Minibinder design against a maleylpyruvate isomerase N-terminal domain-containing protein

The target is the maleylpyruvate isomerase N-terminal domain-containing protein of Phototrophicus methaneseepsis.

Target sequence: MSHNDAVPTIEQIREEMDASLARLLTLLDSYSEAQMLTPTDAGGWNIRDHVAHLAAWTNGVDALLNRQDRWERMGISPEAVATWDFDVMNAEMVVQHRHLAPSEAREWLIDTHKLVIADLEGMADDDMGLPDGRFVAPFTAQEGRPIYISVLEATGWHYDEHTPWIIAIAQQQA

Starting binder sequence: SRLALLYHPLRSRYRSFKKDEELDRLVARVERVYRETDSEEELERALAPVYERMEAARAEGKERKI

Predicted structure:
């Protein structure tokens, strides 16, 4: 097996998360409130919906790292979780945040991001390789991807994934 | 490792795709590169066509949203 599978340090993870957030926030600062609310993608999401969606998933990672139920924190019903269909789960989530102003969604993303950073700072580098199932009740699982992957896929990698989609929405109302 | 931080975002996103033979072949190729290379540049070159295919496949309705 390649040594390329070595677990990154907390500092590397934090740097990845912070760099991705900075890129997204710089982009959002270039858009008017109208650009963030009026144009939608094919799925009916405006930019504010994407930002709140990212905040909700980041909020869920804070729950996960604190051994709390992430789906409950994210407001996803047990019925939707049971489907394990992310289109269903995300649709249930997005309607809950459509009352937010763009600035409120932005601030929520920043706040949840800071919570996750604080969680990581309370851990050790060696904890980043723990199976992610060790953070899900009943906390006895011996299997799962390294927890750092679960953290980054909902945070920094997730922000980057949505960035080109956000750009495309904004271009409809340039 | 920095190579892991370049590779695993692709693996995470790939899990959300419906069956696509071209994407599957490209992912298999980049996995082989990842296991054998010490070069970020080589890995980035292998990743680029995968991300390009992912965007096209998403436009075809083959990616579930996360």
């Amino acid at each position: 097996m390649s040594h390329n599978d070595a677990v990154p340090t907390i500092e590397q993870i934090r740097e990845e998360m912070d760099a991705s957030l900075a890129r997204l926030l710089t982009l959002l600062d270039s858009y008017s409130e109208a650009q963030m609310l009026t144009p939608t993608d094919a799925g009916g999401w405006n930019i504010r919906d994407h930002v709140a969606h990212l905040a909700a998933w980041t909020n869920g990672v804070d729950a996960l790292l604190n051994r709390q139920d992430r789906w409950e924190r994210m407001g996803i019903s047990p019925e939707a979780v049971a489907t394990w269909d992310f289109d269903v789960m995300n649709a249930e989530m997005v309607v809950q945040h459509r009352h937010l102003a763009p600035s409120e969604a932005r601030e929520w993303l920043i706040d949840t991001h800071k919570l996750v950073i604080a969680d990581l700072e309370g851990m050790a580098d060696d904890d980043m390789g723990l199976p992610d199932g060790r953070f899900v009740a009943p906390f006895t699982a011996q299997e799962g991807r390294p927890i750092y992957i679960s953290v980054l896929e909902a945070t920094g990698w997730h922000y980057d994934e949505h960035t080109p989609w956000i750009i495309a929405i904004a271009q409809q109302q340039a | 490792s920095r190579l892991a931080l370049l590779y695993h975002p692709l693996r995470s996103r790939y899990r959300s795709f419906k069956k696509d033979e071209e994407l599957d072949r490209l992912v298999a190729r980049v996995e082989r590169v990842y296991r054998e290379t010490d070069s970020e540049e080589e890995l980035e070159r292998a990743l680029a066509p995968v991300y390009e295919r992912m965007e096209a496949a998403r436009a075809e309705g083959k990616e579930r949203k996360i």

All structures and binding effects described here are predicted by computation, and none has been measured.

1. Glu55→Met, in the binder's third helix, is predicted to impair binding, so the starting design remains the running best. The glutamate only grazes target Trp165, yet with methionine the binder cannot be placed reliably. So faint a contact does not explain the loss.

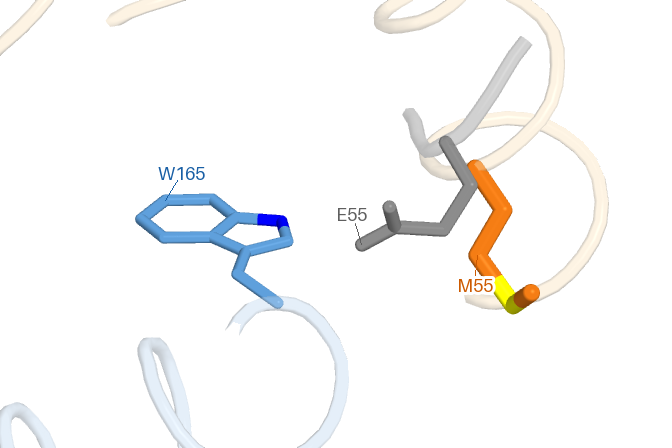
Glu55→Met beside target Trp165, with the old side chain gray, the new one orange and the target's residues blue. Here and below, any dashes link polar atoms that lie close in one sampled model; the discussion ignores those that don't recur across predictions.

2. Ser12→Asp/Ile66→Leu gives a large predicted loss and is dropped. Ser12, in the first helix, hydrogen-bonds to target Glu153 and touches Trp157. The binder's last residue, Ile66, rests against target Phe86 and His158, its backbone hydrogen-bonding to His53, His158 and His162. The variant's placement is uncertain. Aspartate may be repelled by Glu153, but either replacement could be responsible.

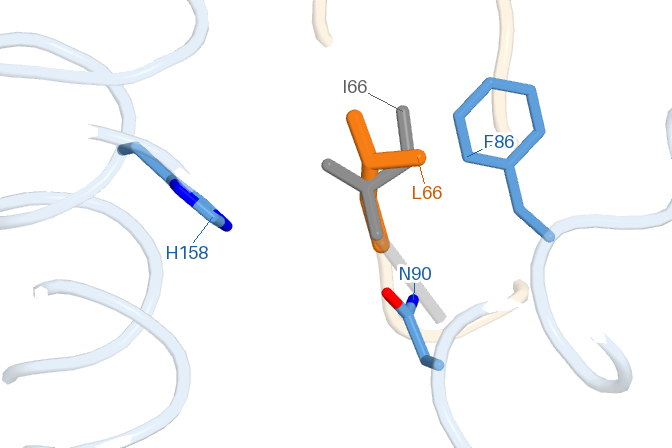
Ile66→Leu with target Phe86, Asn90 and His158.

3. Arg58→Gln/Ile66→Asp underperforms the running best in silico. Arg58, in the third helix, lies against target Trp165, and the variant has no dependable bound model. Putting a charged side chain in isoleucine's aromatic surroundings is plausibly costly, though this step does not isolate that effect.

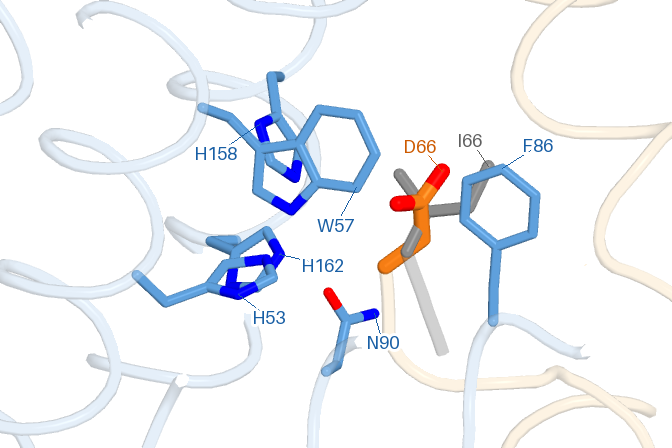
Ile66→Asp among target His53, Trp57, Phe86, Asn90, His158 and His162.

4. With Pro9→Trp, the design is expected to be a weaker binder. Proline's compact ring, in the first helix, sits against target Trp157. A bulky indole may not fit there, although the new complex is too uncertain to show this.

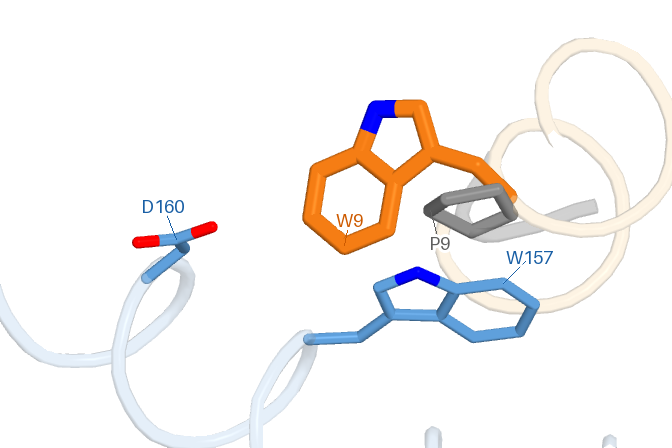
Pro9→Trp near target Trp157 and Asp160.

5. Arg13→Asn/Glu55→Gln is a predicted loss. Arg13, in the first helix, forms a salt bridge with target Glu161, which a short, neutral asparagine cannot reproduce. That is a likely cost, but the binder also changes beside target Trp165, and its new position is unresolved.

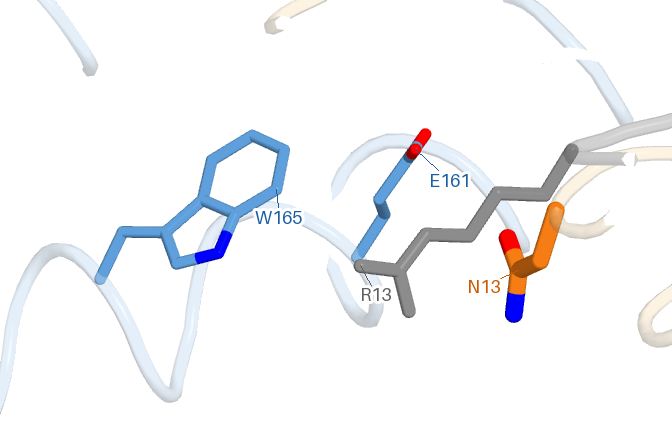
Arg13→Asn with target Glu161 and Trp165.

6. Arg15→Trp is predicted to impair binding. This first-helix arginine lies near the like charge of target Arg145 but forms a salt bridge with Glu153. Tryptophan yields no trustworthy arrangement, suggesting that relief from repulsion does not pay for the missing bridge or the added bulk.

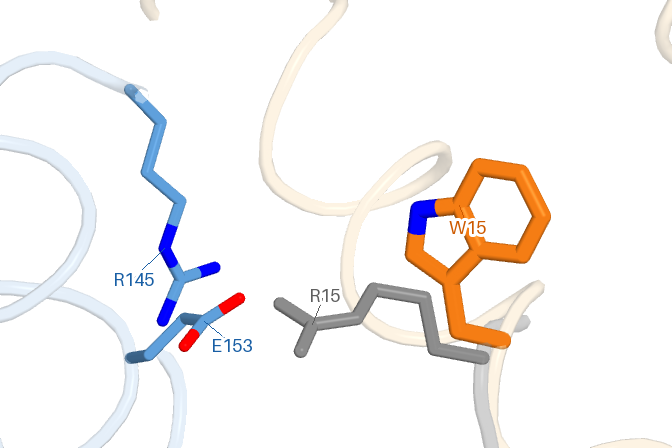
Arg15→Trp with target Arg145 and Glu153.

7. Arg58→Ala leaves predicted binding about the same and is not kept. Binder positions 58 and 63 lose touch with target Trp165, while Lys65 picks it up, and binder Glu63 no longer crowds the like charge of target Glu161. These shifts may offset one another.

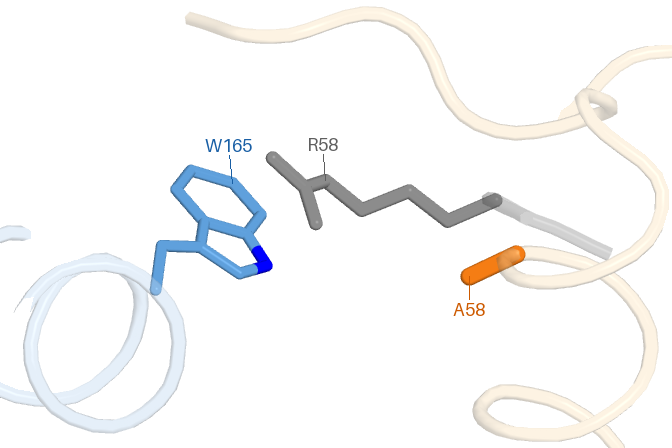
Arg58→Ala beside target Trp165.

8. Lys65→Pro brings a large predicted gain and becomes the running best. In the binder's terminal loop, lysine touches target Trp45 and makes backbone hydrogen bonds to Asp87 and Asn90. Proline keeps only the Asn90 bond and settles against target Trp165. Binder Ile66 gains contact with target Trp57 and Glu153 while losing its bond to His162, and binder Leu5 reaches target Glu16. Proline restricts the backbone, so it may hold the tail in a shape that seats Ile66 well.

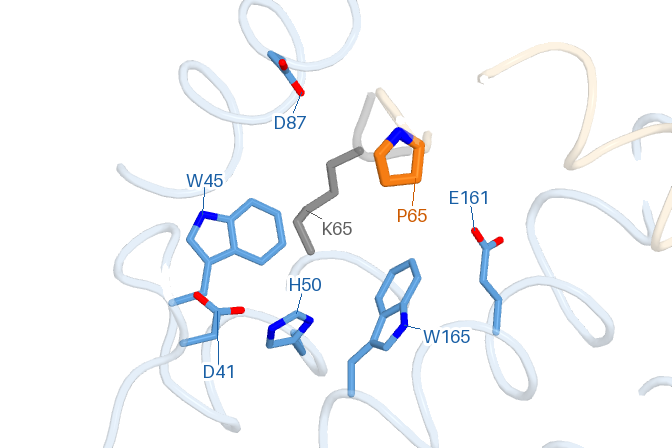
Lys65→Pro with target Asp41, Trp45, His50, Asp87, Glu161 and Trp165.

9. Leu3→Ala/Pro65→Val underperforms badly in silico. Alanine, in the first helix, preserves leucine's contact with target Asn4. Valine touches target Trp45 and Trp165 but lacks the Asn90 bond, and binder Ile66 leaves target Trp57. This fits a role for proline's shape beyond simple hydrophobicity, though the alanine may contribute.

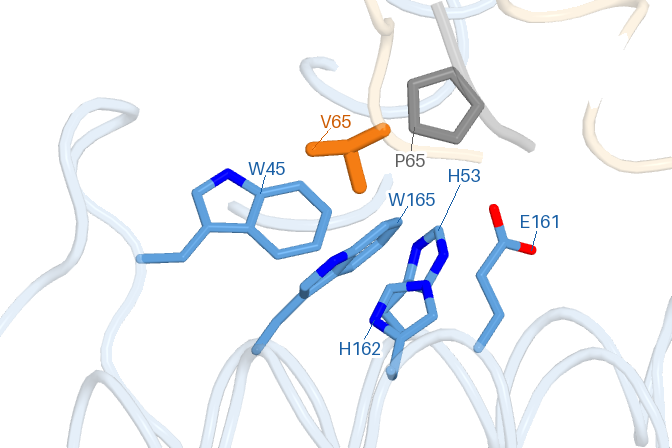
Pro65→Val with target Trp45, His53, Glu161, His162 and Trp165.

10. Glu36→Asp/Arg58→Met is expected to make a much weaker binder. Glu36, in the second helix, has no lasting contact with the target, whereas Arg58 meets target Trp165. The variant cannot be positioned with confidence. Aspartate's poor helix-forming tendency could matter, but the two effects are not separated.

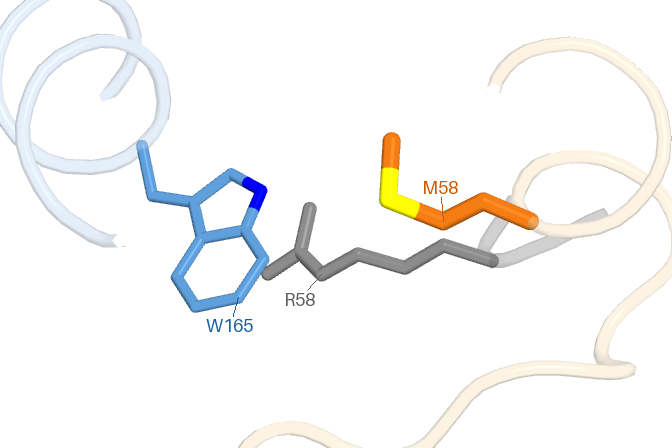
Arg58→Met beside target Trp165.

11. Arg58→Lys produces a predicted loss. Lysine retains both the charge and the contact with target Trp165, while distant binder Leu5 loses target Glu16. Since alanine is tolerated here in the starting design, the local contacts offer no clear explanation.

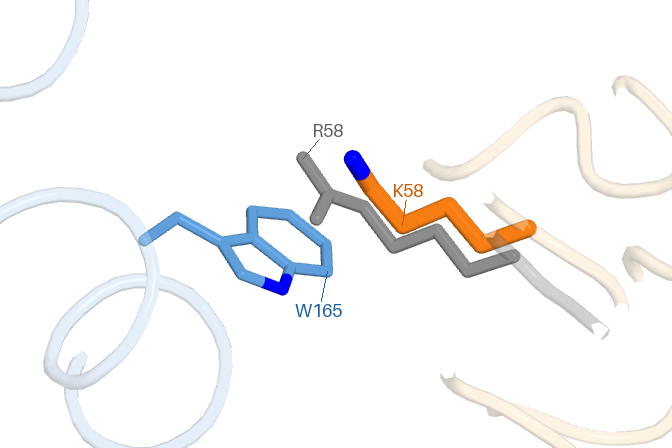
Arg58→Lys beside target Trp165.

12. Ala56→Glu/Glu63→Gln is predicted to improve binding, and both replacements join the running best. Position 56, in the third helix, makes no steady contact before or after. In the terminal loop, glutamine turns a like-charge encounter with target Glu161 into a hydrogen bond, although binder Glu55 loses a hydrogen bond to target Trp165. Relief of repulsion is a reasonable explanation, but neither replacement is tested alone.

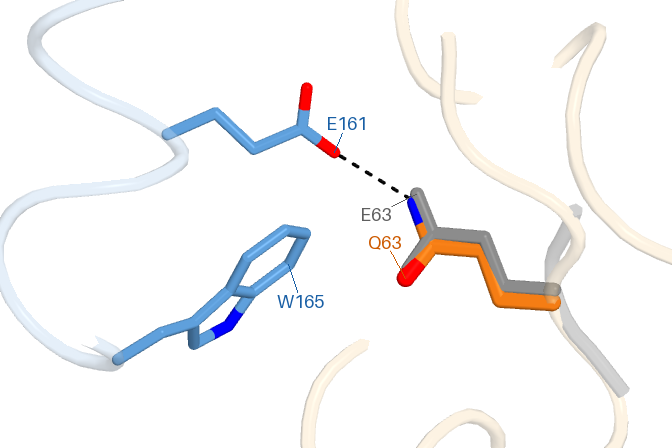
Glu63→Gln with target Glu161 and Trp165.

13. Ala57→Leu underperforms the running best in silico. Neither side chain at this third-helix position engages the target. Elsewhere, salt bridges from binder Arg13 to target Glu161 and from binder Arg64 to target Asp85 disappear, despite new contacts such as binder Arg58 with target Pro164. The larger residue may shift how the helices and tail sit.

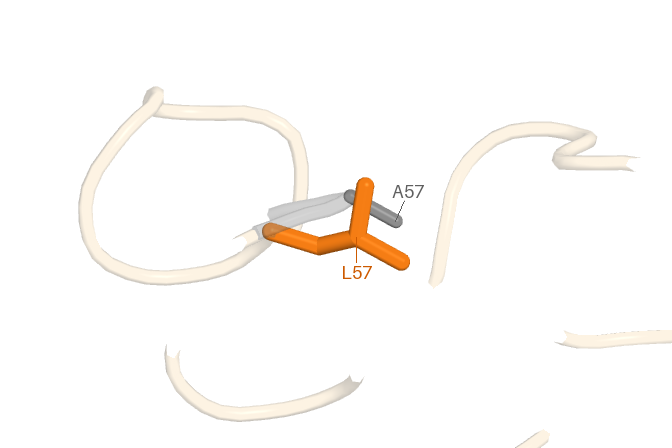
Ala57→Leu, with no target residue close enough to draw.

14. Arg29→Glu, in the second helix, is predicted to impair binding. Neither residue has a stable target partner, and the only contact change is binder Ser12 leaning against target Glu153. The contacts do not account for the cost of this charge reversal.

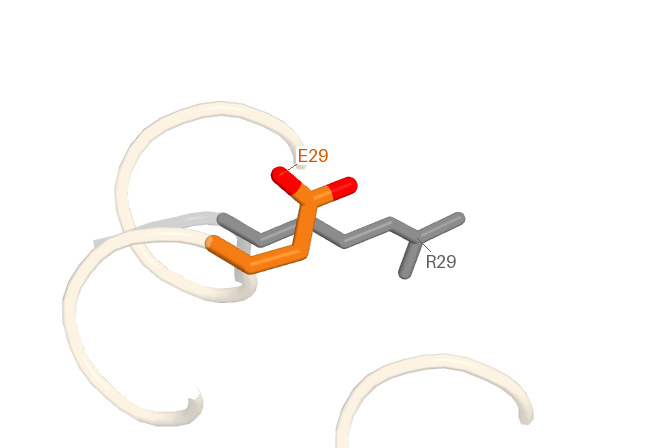
Arg29→Glu, with no target residue within drawing range.

15. Arg58→Val/Pro65→Tyr causes a large predicted loss. Valine scarcely reaches target Trp165. Tyrosine gives up proline's partners, target Asn90 and Trp165, for Gly43, Trp45 and His50, and the binder's salt bridges to target Glu161 and Asp85 break. The large ring may displace the tail, though valine's share is unknown.

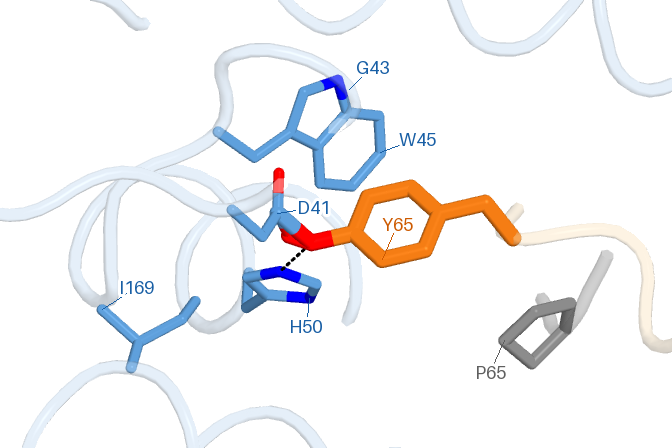
Pro65→Tyr, with the old binder laid onto the new pose, near target Asp41, Gly43, Trp45, His50 and Ile169.

16. Leu47→Gln outperforms the running best in silico and is carried forward. This third-helix position makes no persistent target contact with either side chain. A polar residue might suit the binder's own fold or surface better, but the interface reveals no reason for the gain.

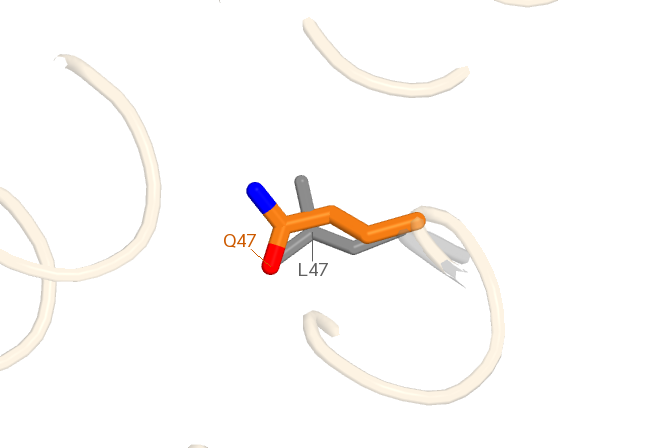
Leu47→Gln, with no target residue near enough to show.

17. With Arg13→Ser/Ile66→Trp, the design is expected to be a far weaker binder. Serine offers target Glu161 a hydrogen bond in place of a salt bridge, and binder Ser12 loses target Trp157. Tryptophan keeps isoleucine's partners and adds a backbone bond to target His162. The missing charge pair, crowding at the terminus, or both could underlie the result.

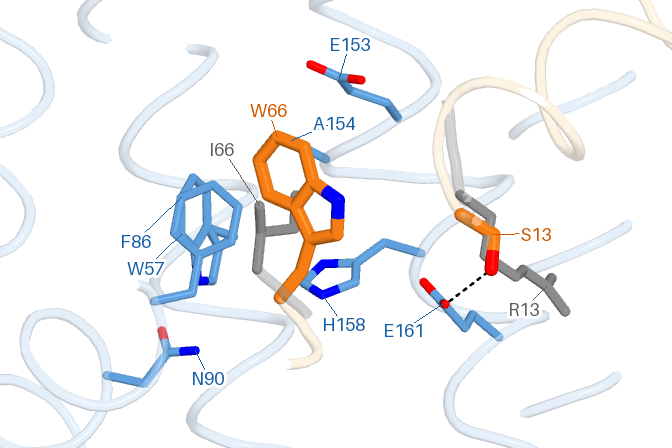
Ile66→Trp and Arg13→Ser with target Trp57, Phe86, Asn90, Glu153, Ala154, His158 and Glu161.

18. Ser12→Gln is predicted to impair binding severely. Serine hydrogen-bonds to target Glu153 and touches Trp157, whereas the longer glutamine leaves Trp157 and bonds to the Glu153 backbone and to Glu161. Binder Arg13 loses its hold on Glu161, and binder Arg58 parts from target Trp165. Glutamine may be competing with Arg13, and extra contacts around binder Ile66 do not compensate.

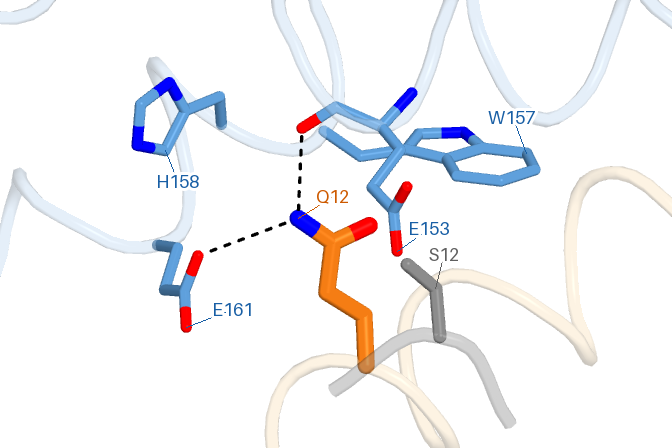
Ser12→Gln with target Glu153, Trp157, His158 and Glu161.

The best design overall comes from step 16 and carries Leu47→Gln/Ala56→Glu/Glu63→Gln/Lys65→Pro. It is expected to be a much stronger binder than the start, and its interface is modelled with confidence.

Final binder sequence: SRLALLYHPLRSRYRSFKKDEELDRLVARVERVYRETDSEEELERAQAPVYERMEEARAEGKQRPI

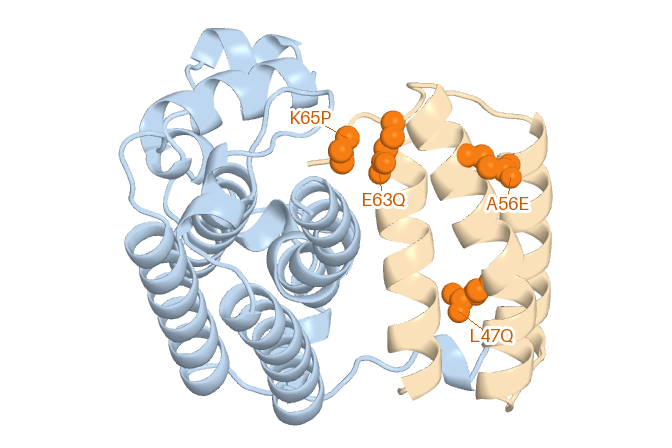
The whole final complex, with the target pale blue, the binder pale orange and the side chains that differ from the start as orange spheres.

The predictions favor a first helix with compact side chains, Pro9 and Ser12, against target Trp157, and with positive ones, Arg13 and Arg15, paired with target Glu161 and Glu153. Binder His8 also meets target Ile149 and Trp157, and binder Tyr34 hydrogen-bonds to target Asn4 and Asp5, though neither position is varied.

In the binder's tail, they most clearly favor proline at 65, beside target Trp165 and Asn90. The preferred design surrounds it with neutral Gln63 facing target Glu161, positive Arg64 bridging target Asp85 and Asp87, and hydrophobic Ile66 among target Trp57, Phe86 and His158. Every alternative at 66 fares worse, although always alongside another replacement.

The predictions argue against bulk at binder positions 9 and 12, removing the first helix's salt bridges, and giving up Pro65. Positions away from the interface matter too: glutamine is favored at 47, while leucine at 57 and glutamate at 29 are predicted to weaken binding.